# Designing a minibinder against a polyketide cyclase

The target is a polyketide cyclase from Amycolatopsis.

Target sequence: MRHETIVDIQAGTDAVWPVLRDVADWPDWCETVERVSLLGDGPFGVGARARVKQPKMAELTWEVTELAPDSSFTWRTKGPGYVIEGGHFLTPLADGGTRARLTLDVTGPLAPLLWLLTGSRTRRYVDREGACLKRRCERTP

Starting binder: NEEDDEDESEEERERRFKKRVAKILLAILLRLYEAAKRSGTLSPKLAKDFEQIYEILILEIND

All structures and binding effects here are inferred by computation, not observed in experiments.

## Where the binder's helices meet the target

Problem: The starting binder is our first reference, the design to beat. Its Ile56 rests against target Tyr82 and Leu114, while its Glu60 touches target Leu117 and Thr118 and forms a salt bridge with Arg121. What does I56W/E60Y do?

Solution: Predicted binding is far weaker, with no reliable placement of the binder. Two large rings may crowd this part of its second helix.

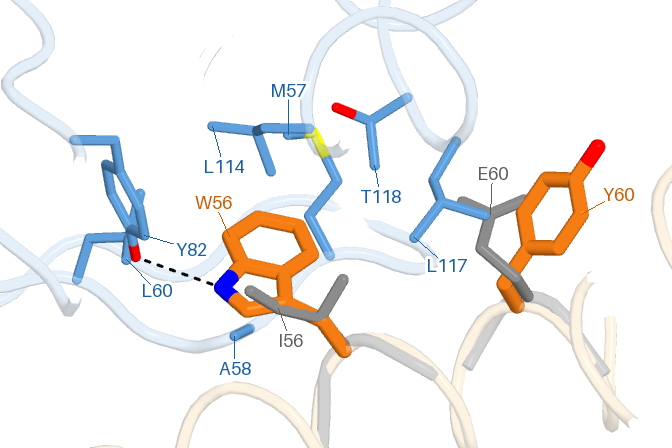
I56W/E60Y near target Tyr82, Leu114 and Leu117, with old side chains gray, new ones orange and target residues blue. The close-ups each come from a single predicted structure, whose polar contacts are dashed; the text follows the consensus of the predictions, so the two can differ.

Problem: On the binder's first helix, Lys18 lies against target Leu117 and hydrogen-bonds to Ser120. How does K18F fare?

Solution: It is expected to hurt badly, and the binding mode becomes uncertain. Phenylalanine's ring cannot make that hydrogen bond, which may explain the loss.

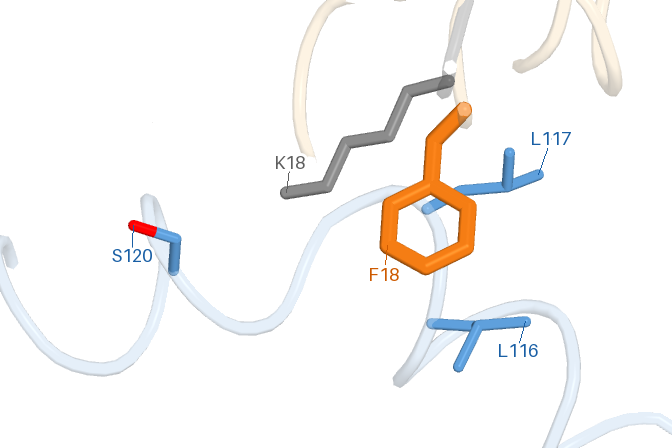
K18F beside target Leu116, Leu117 and Ser120.

Problem: Binder Leu59 nestles against the target loop of Lys56, Met57 and Ala58. What about L59D?

Solution: Predicted binding falls sharply, leaving no clear arrangement. Short, charged aspartate probably cannot replace leucine's nonpolar contact, even with a lysine nearby.

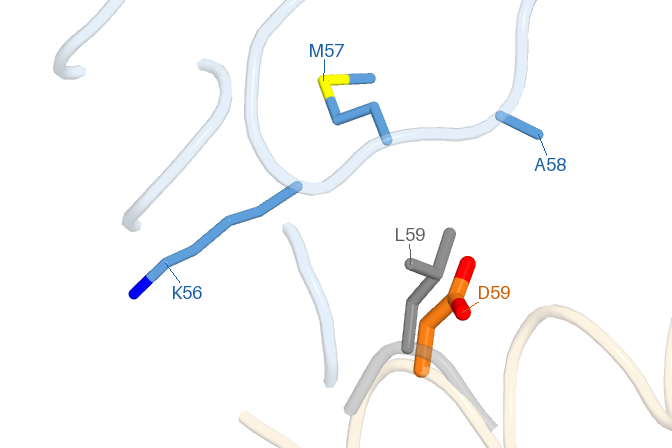
L59D beside target Lys56, Met57 and Ala58.

Problem: K18L/Q52W/E60F replaces binder Gln52, which touches target Pro80, along with Lys18 and Glu60, the partners of target Ser120 and Arg121. What follows?

Solution: This step is expected to hurt greatly. No dependable structure emerges, and either added bulk or lost polar bonds could be responsible.

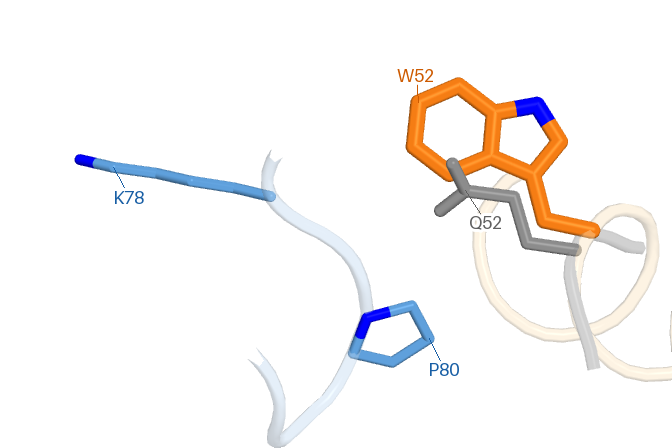
Q52W near target Lys78 and Pro80, with the variant overlaid on the reference pose.

Problem: Binder Ala22 grazes target Leu117, while binder Glu55 and Leu59 both meet target Ala58. How does A22S/E55G/L59E compare?

Solution: Predicted binding is weaker, and the new contacts are unclear. An acid again replaces Leu59, and glycine may loosen the helix, but their effects cannot be separated.

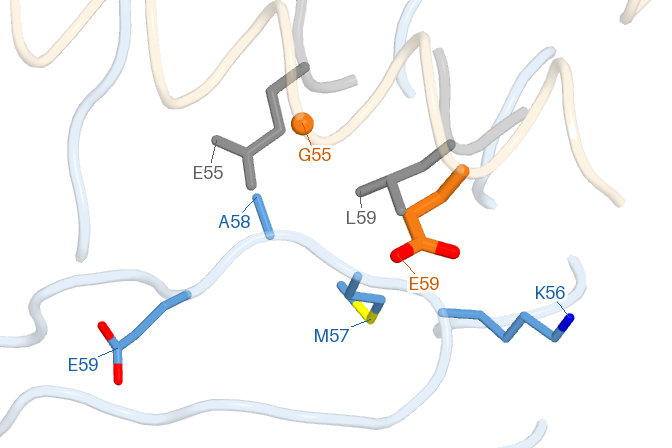
L59E and E55G along the target loop from Lys56 to Glu59.

Problem: Binder Glu10 has no lasting target contact, whereas Glu60 reaches target Leu117, Thr118 and Arg121. What comes of E10P/E60V?

Solution: Predicted binding is stronger, and this becomes the reference. Val60 keeps only the Leu117 contact. A compact nonpolar group may suit that leucine well enough to offset the lost salt bridge, though Pro10 could also contribute.

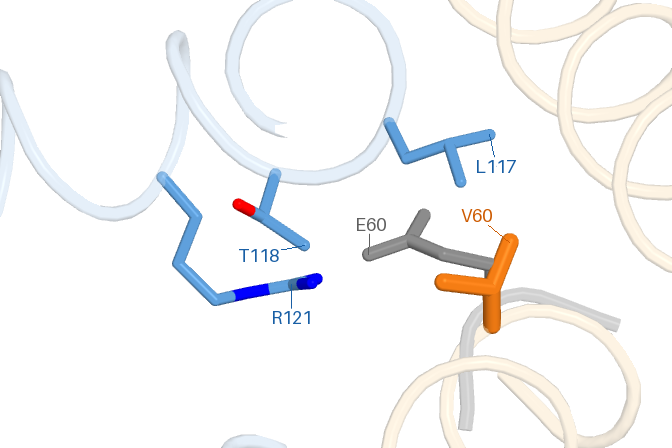
E60V near target Leu117, Thr118 and Arg121.

## The target's leucine patch and Pro80 loop

Problem: Binder Val21, Asp49 and Glu55 touch target Leu117, Pro80 and Ala58, respectively. What does V21I/D49M/E55K do?

Solution: It is expected to hurt considerably. Ile21 still meets Leu117, but Met49 only brushes Pro80 and Lys55 has no stable partner, suggesting a looser hold on the target's loops.

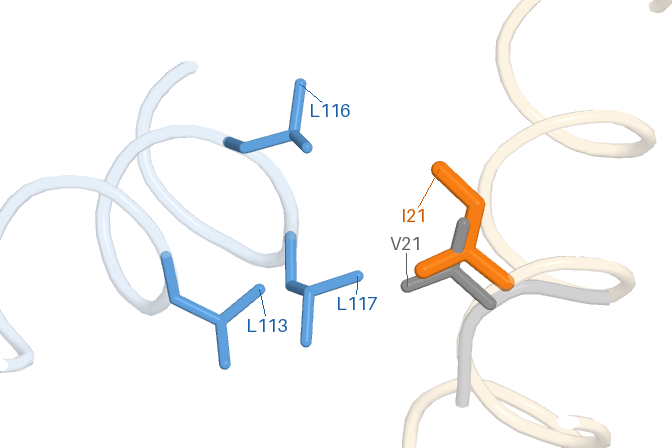
V21I beside target Leu113, Leu116 and Leu117.

Problem: Binder Leu25 sits against target Leu113, Asp49 meets target Pro80, and Leu57 skims target Leu117. How does L25F/D49Y/L57Y fare?

Solution: Predicted binding is much weaker, without a trustworthy fit. Three new rings may be more than this surface can accommodate.

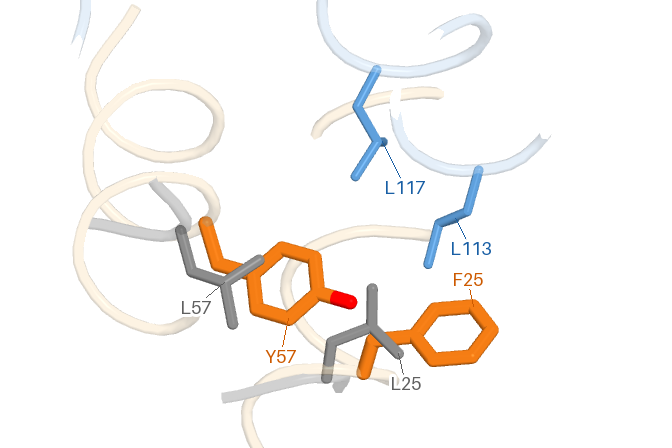
L57Y and L25F near target Leu113 and Leu117.

Problem: Binder Phe17 contacts target Leu116, Ile56 contacts target Tyr82 and Leu114, and Asp63 forms salt bridges with target Lys56 and Arg121. What about F17Y/I56F/D63A?

Solution: The combination is expected to hurt severely, and the binder's position is unresolved. Crowding at position 56 and the loss of Asp63's charge are both plausible causes.

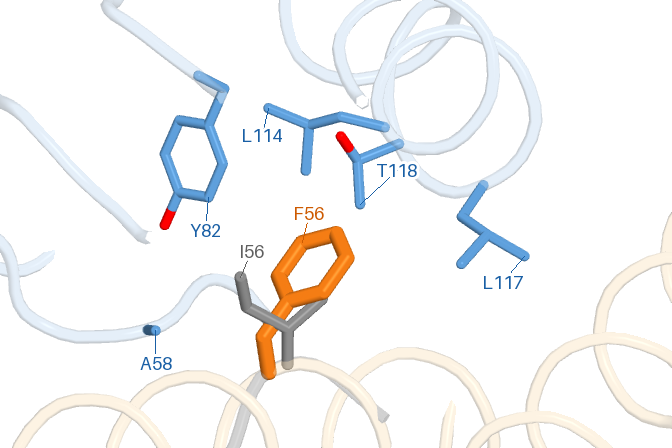
I56F overlaid on the reference pose, near target Tyr82, Leu114 and Leu117.

Problem: V21I/Q52Y changes binder Val21, on target Leu117, and Gln52, on target Pro80. What happens?

Solution: Predicted binding drops steeply. Ile21 retains Leu117 and Tyr52 reaches target Leu60, Gly79 and Pro80, but binder Ile56 loses target Leu114. The larger side chains may gain contacts by displacing a more useful one.

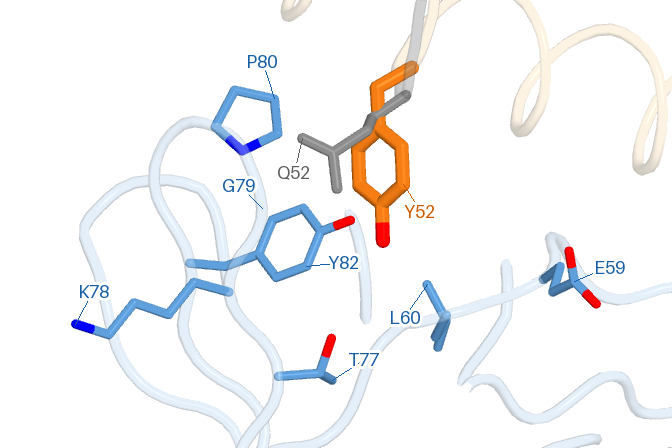
Q52Y among target Leu60, Gly79, Pro80 and Tyr82.

## In and around the contact surface

Problem: Binder Glu6 lies in a loop with no persistent target contact. Does E6A matter?

Solution: Predicted binding is essentially unchanged, so the reference stays. Ala6 finds no partner either, which probably explains the indifference.

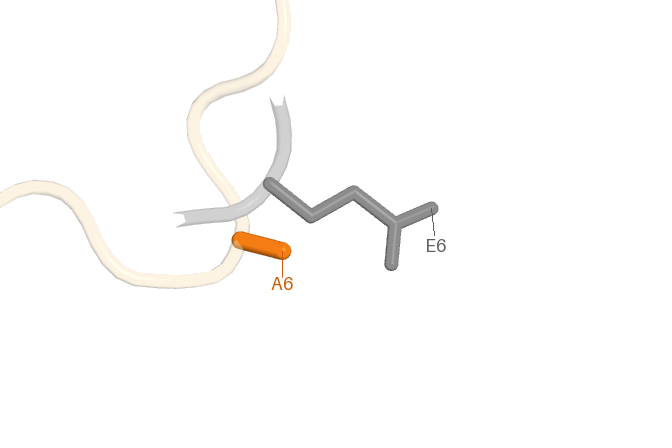
E6A, with no target residue close enough to draw.

Problem: Binder Arg15 and Glu51 have no regular target partners, while Gln52 touches target Pro80. What does R15K/E51A/Q52H bring?

Solution: It is expected to help, and all three substitutions enter the reference. His52 keeps Pro80 and adds both packing and a hydrogen bond with target Tyr82. Lys15 and Ala51 remain unengaged, so the small polar ring is the likeliest contributor, though it is never tested alone.

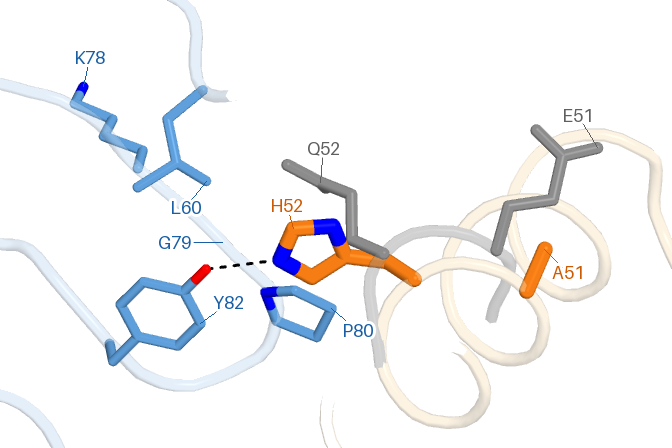
Q52H and E51A with target Gly79, Pro80 and Tyr82.

Problem: Binder Glu14 grazes target Ser120, Lys18 hydrogen-bonds to that serine, and Asp49 rests on target Pro80. How does E14Q/K18F/D49V compare?

Solution: Predicted binding is far weaker, with no settled geometry. K18F behaved similarly alone and may be enough to explain this.

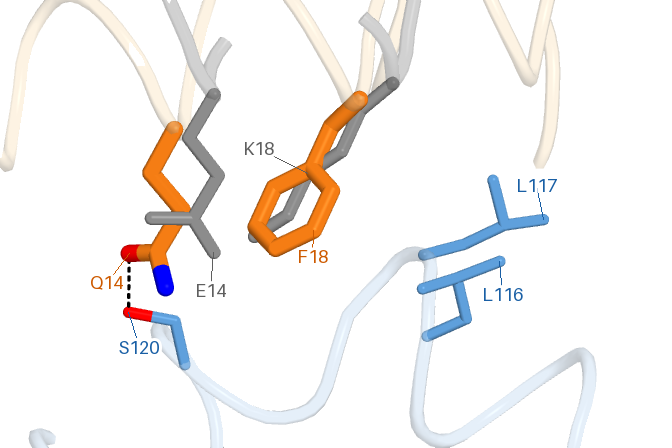
K18F and E14Q near target Leu116, Leu117 and Ser120.

Problem: Binder Leu25 leans on target Leu113. What does L25A do?

Solution: Predicted binding is stronger, and Ala25 joins the reference. It makes no consistent contact itself, but binder Val21 gains target Leu116 and binder Ala22 settles against target Leu117. Removing bulk seems to let the first helix sit closer.

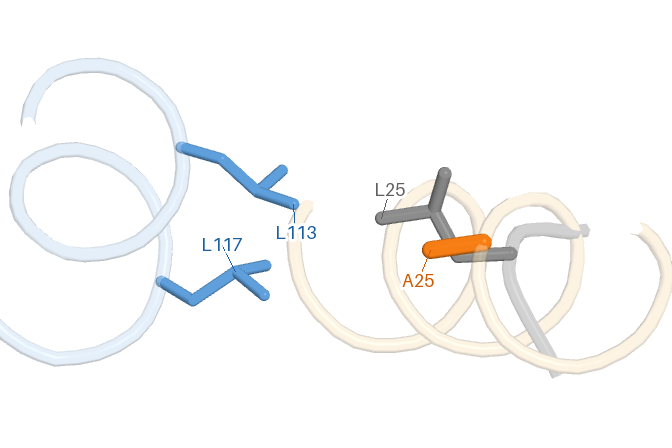
L25A near target Leu113 and Leu117.

Problem: Binder Arg38, on the first helix, has no stable target partner. What about R38K?

Solution: The substitution is expected to be roughly neutral and is not kept. Lys38 preserves the charge and likewise stays out of the interface.

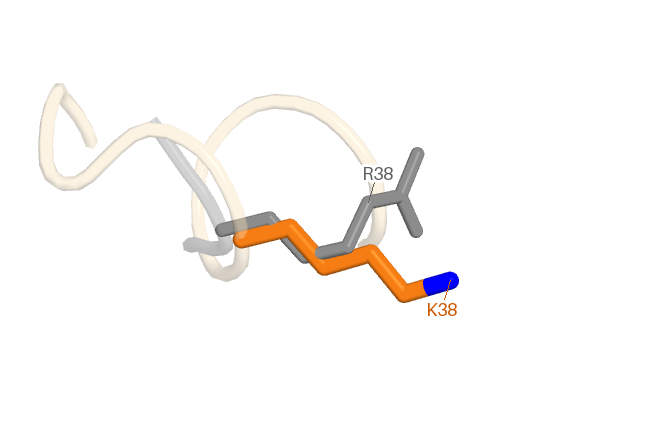
R38K, with no target residue within drawing distance.

Problem: Binder Lys18, Val60 and, marginally, Leu57 touch target Leu117, and Lys18 also bonds to target Ser120. How does K18P/L57M/V60M fare?

Solution: It is expected to hurt substantially. All three new residues touch Leu117, but the Ser120 bond disappears, binder Ala22 loses Leu117, and binder Lys15 sits near the similarly charged target Arg121. Proline may be distorting the first helix.

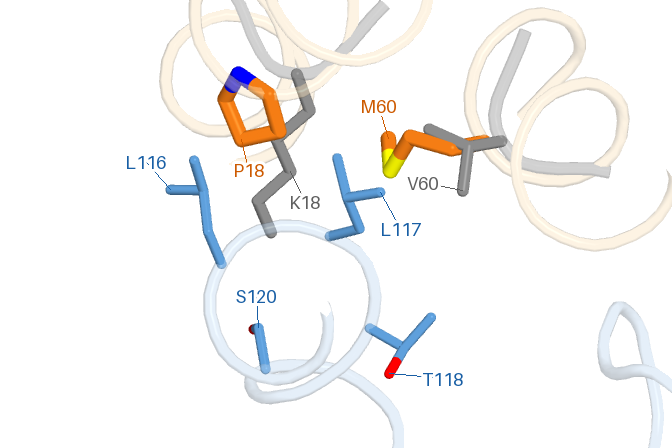
K18P and V60M around target Leu117, Thr118 and Ser120.

Problem: Binder Lys18 meets target Leu117 and Ser120, Asp49 meets target Pro80, and Leu59 meets the target's Lys56 loop. What follows from K18L/D49W/L59V?

Solution: Predicted binding is much weaker, and no convincing complex forms. The missing lysine hydrogen bond and valine's shorter reach may both count.

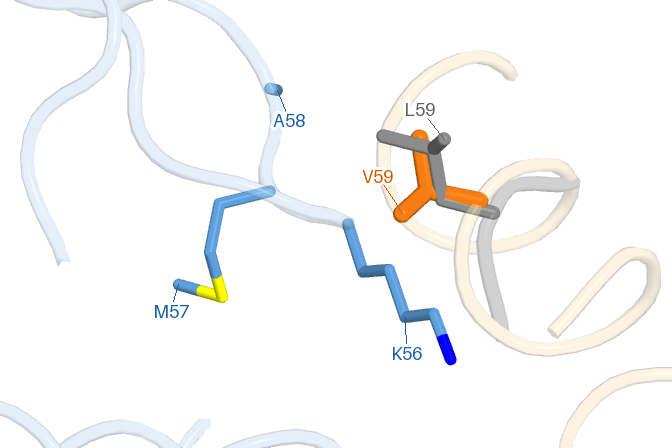
L59V beside target Lys56, Met57 and Ala58.

Problem: Binder Phe50, on the second helix, makes no sustained target contact. What does F50V change?

Solution: Predicted binding stays about level, and the reference keeps Phe50. Val50 does not engage the target either, so the interface is probably undisturbed.

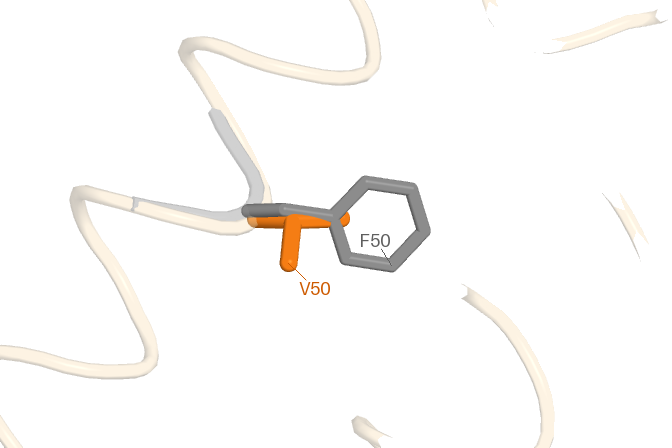
F50V, with no target residue near enough to show.

## The whole interface

The best design carries E10P/R15K/L25A/E51A/Q52H/E60V. Its predicted binding is far stronger than the starting binder's, and its interface is modelled with confidence.

Final binder: NEEDDEDESPEEREKRFKKRVAKIALAILLRLYEAAKRSGTLSPKLAKDFAHIYEILILVIND

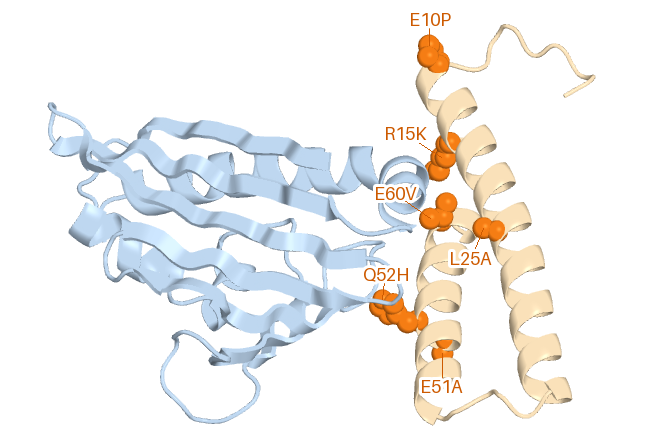
The final complex, with the target pale blue, the binder pale orange and substituted side chains as orange spheres.

The predictions favor modestly sized nonpolar groups against the target's leucine patch. Binder Val21, Ala22 and Val60 gather around target Leu117, with Phe17 alongside on target Leu116 and a small Ala25 apparently leaving room. Binder position 18 favors lysine, whose chain touches target Leu117 and hydrogen-bonds to Ser120.

On the binder's second helix, they favor aliphatic Ile56 against target Tyr82 and Leu114, Leu59 against the target's Lys56 loop, and a small hydrogen-bonding ring, His52, at target Pro80 and Tyr82. Binder Asp49 and Ile53 also cover Pro80, and Glu55 meets target Ala58. At the binder's end, acidic Asp63 pairs with target Lys56 and Arg121.

The predictions disfavor replacing binder Lys18 or putting an acid at position 59. They also go against aromatic rings at binder positions 25, 49, 56 and 60, rings larger than histidine at 52, and isoleucine at 21, although that evidence comes only from combined substitutions.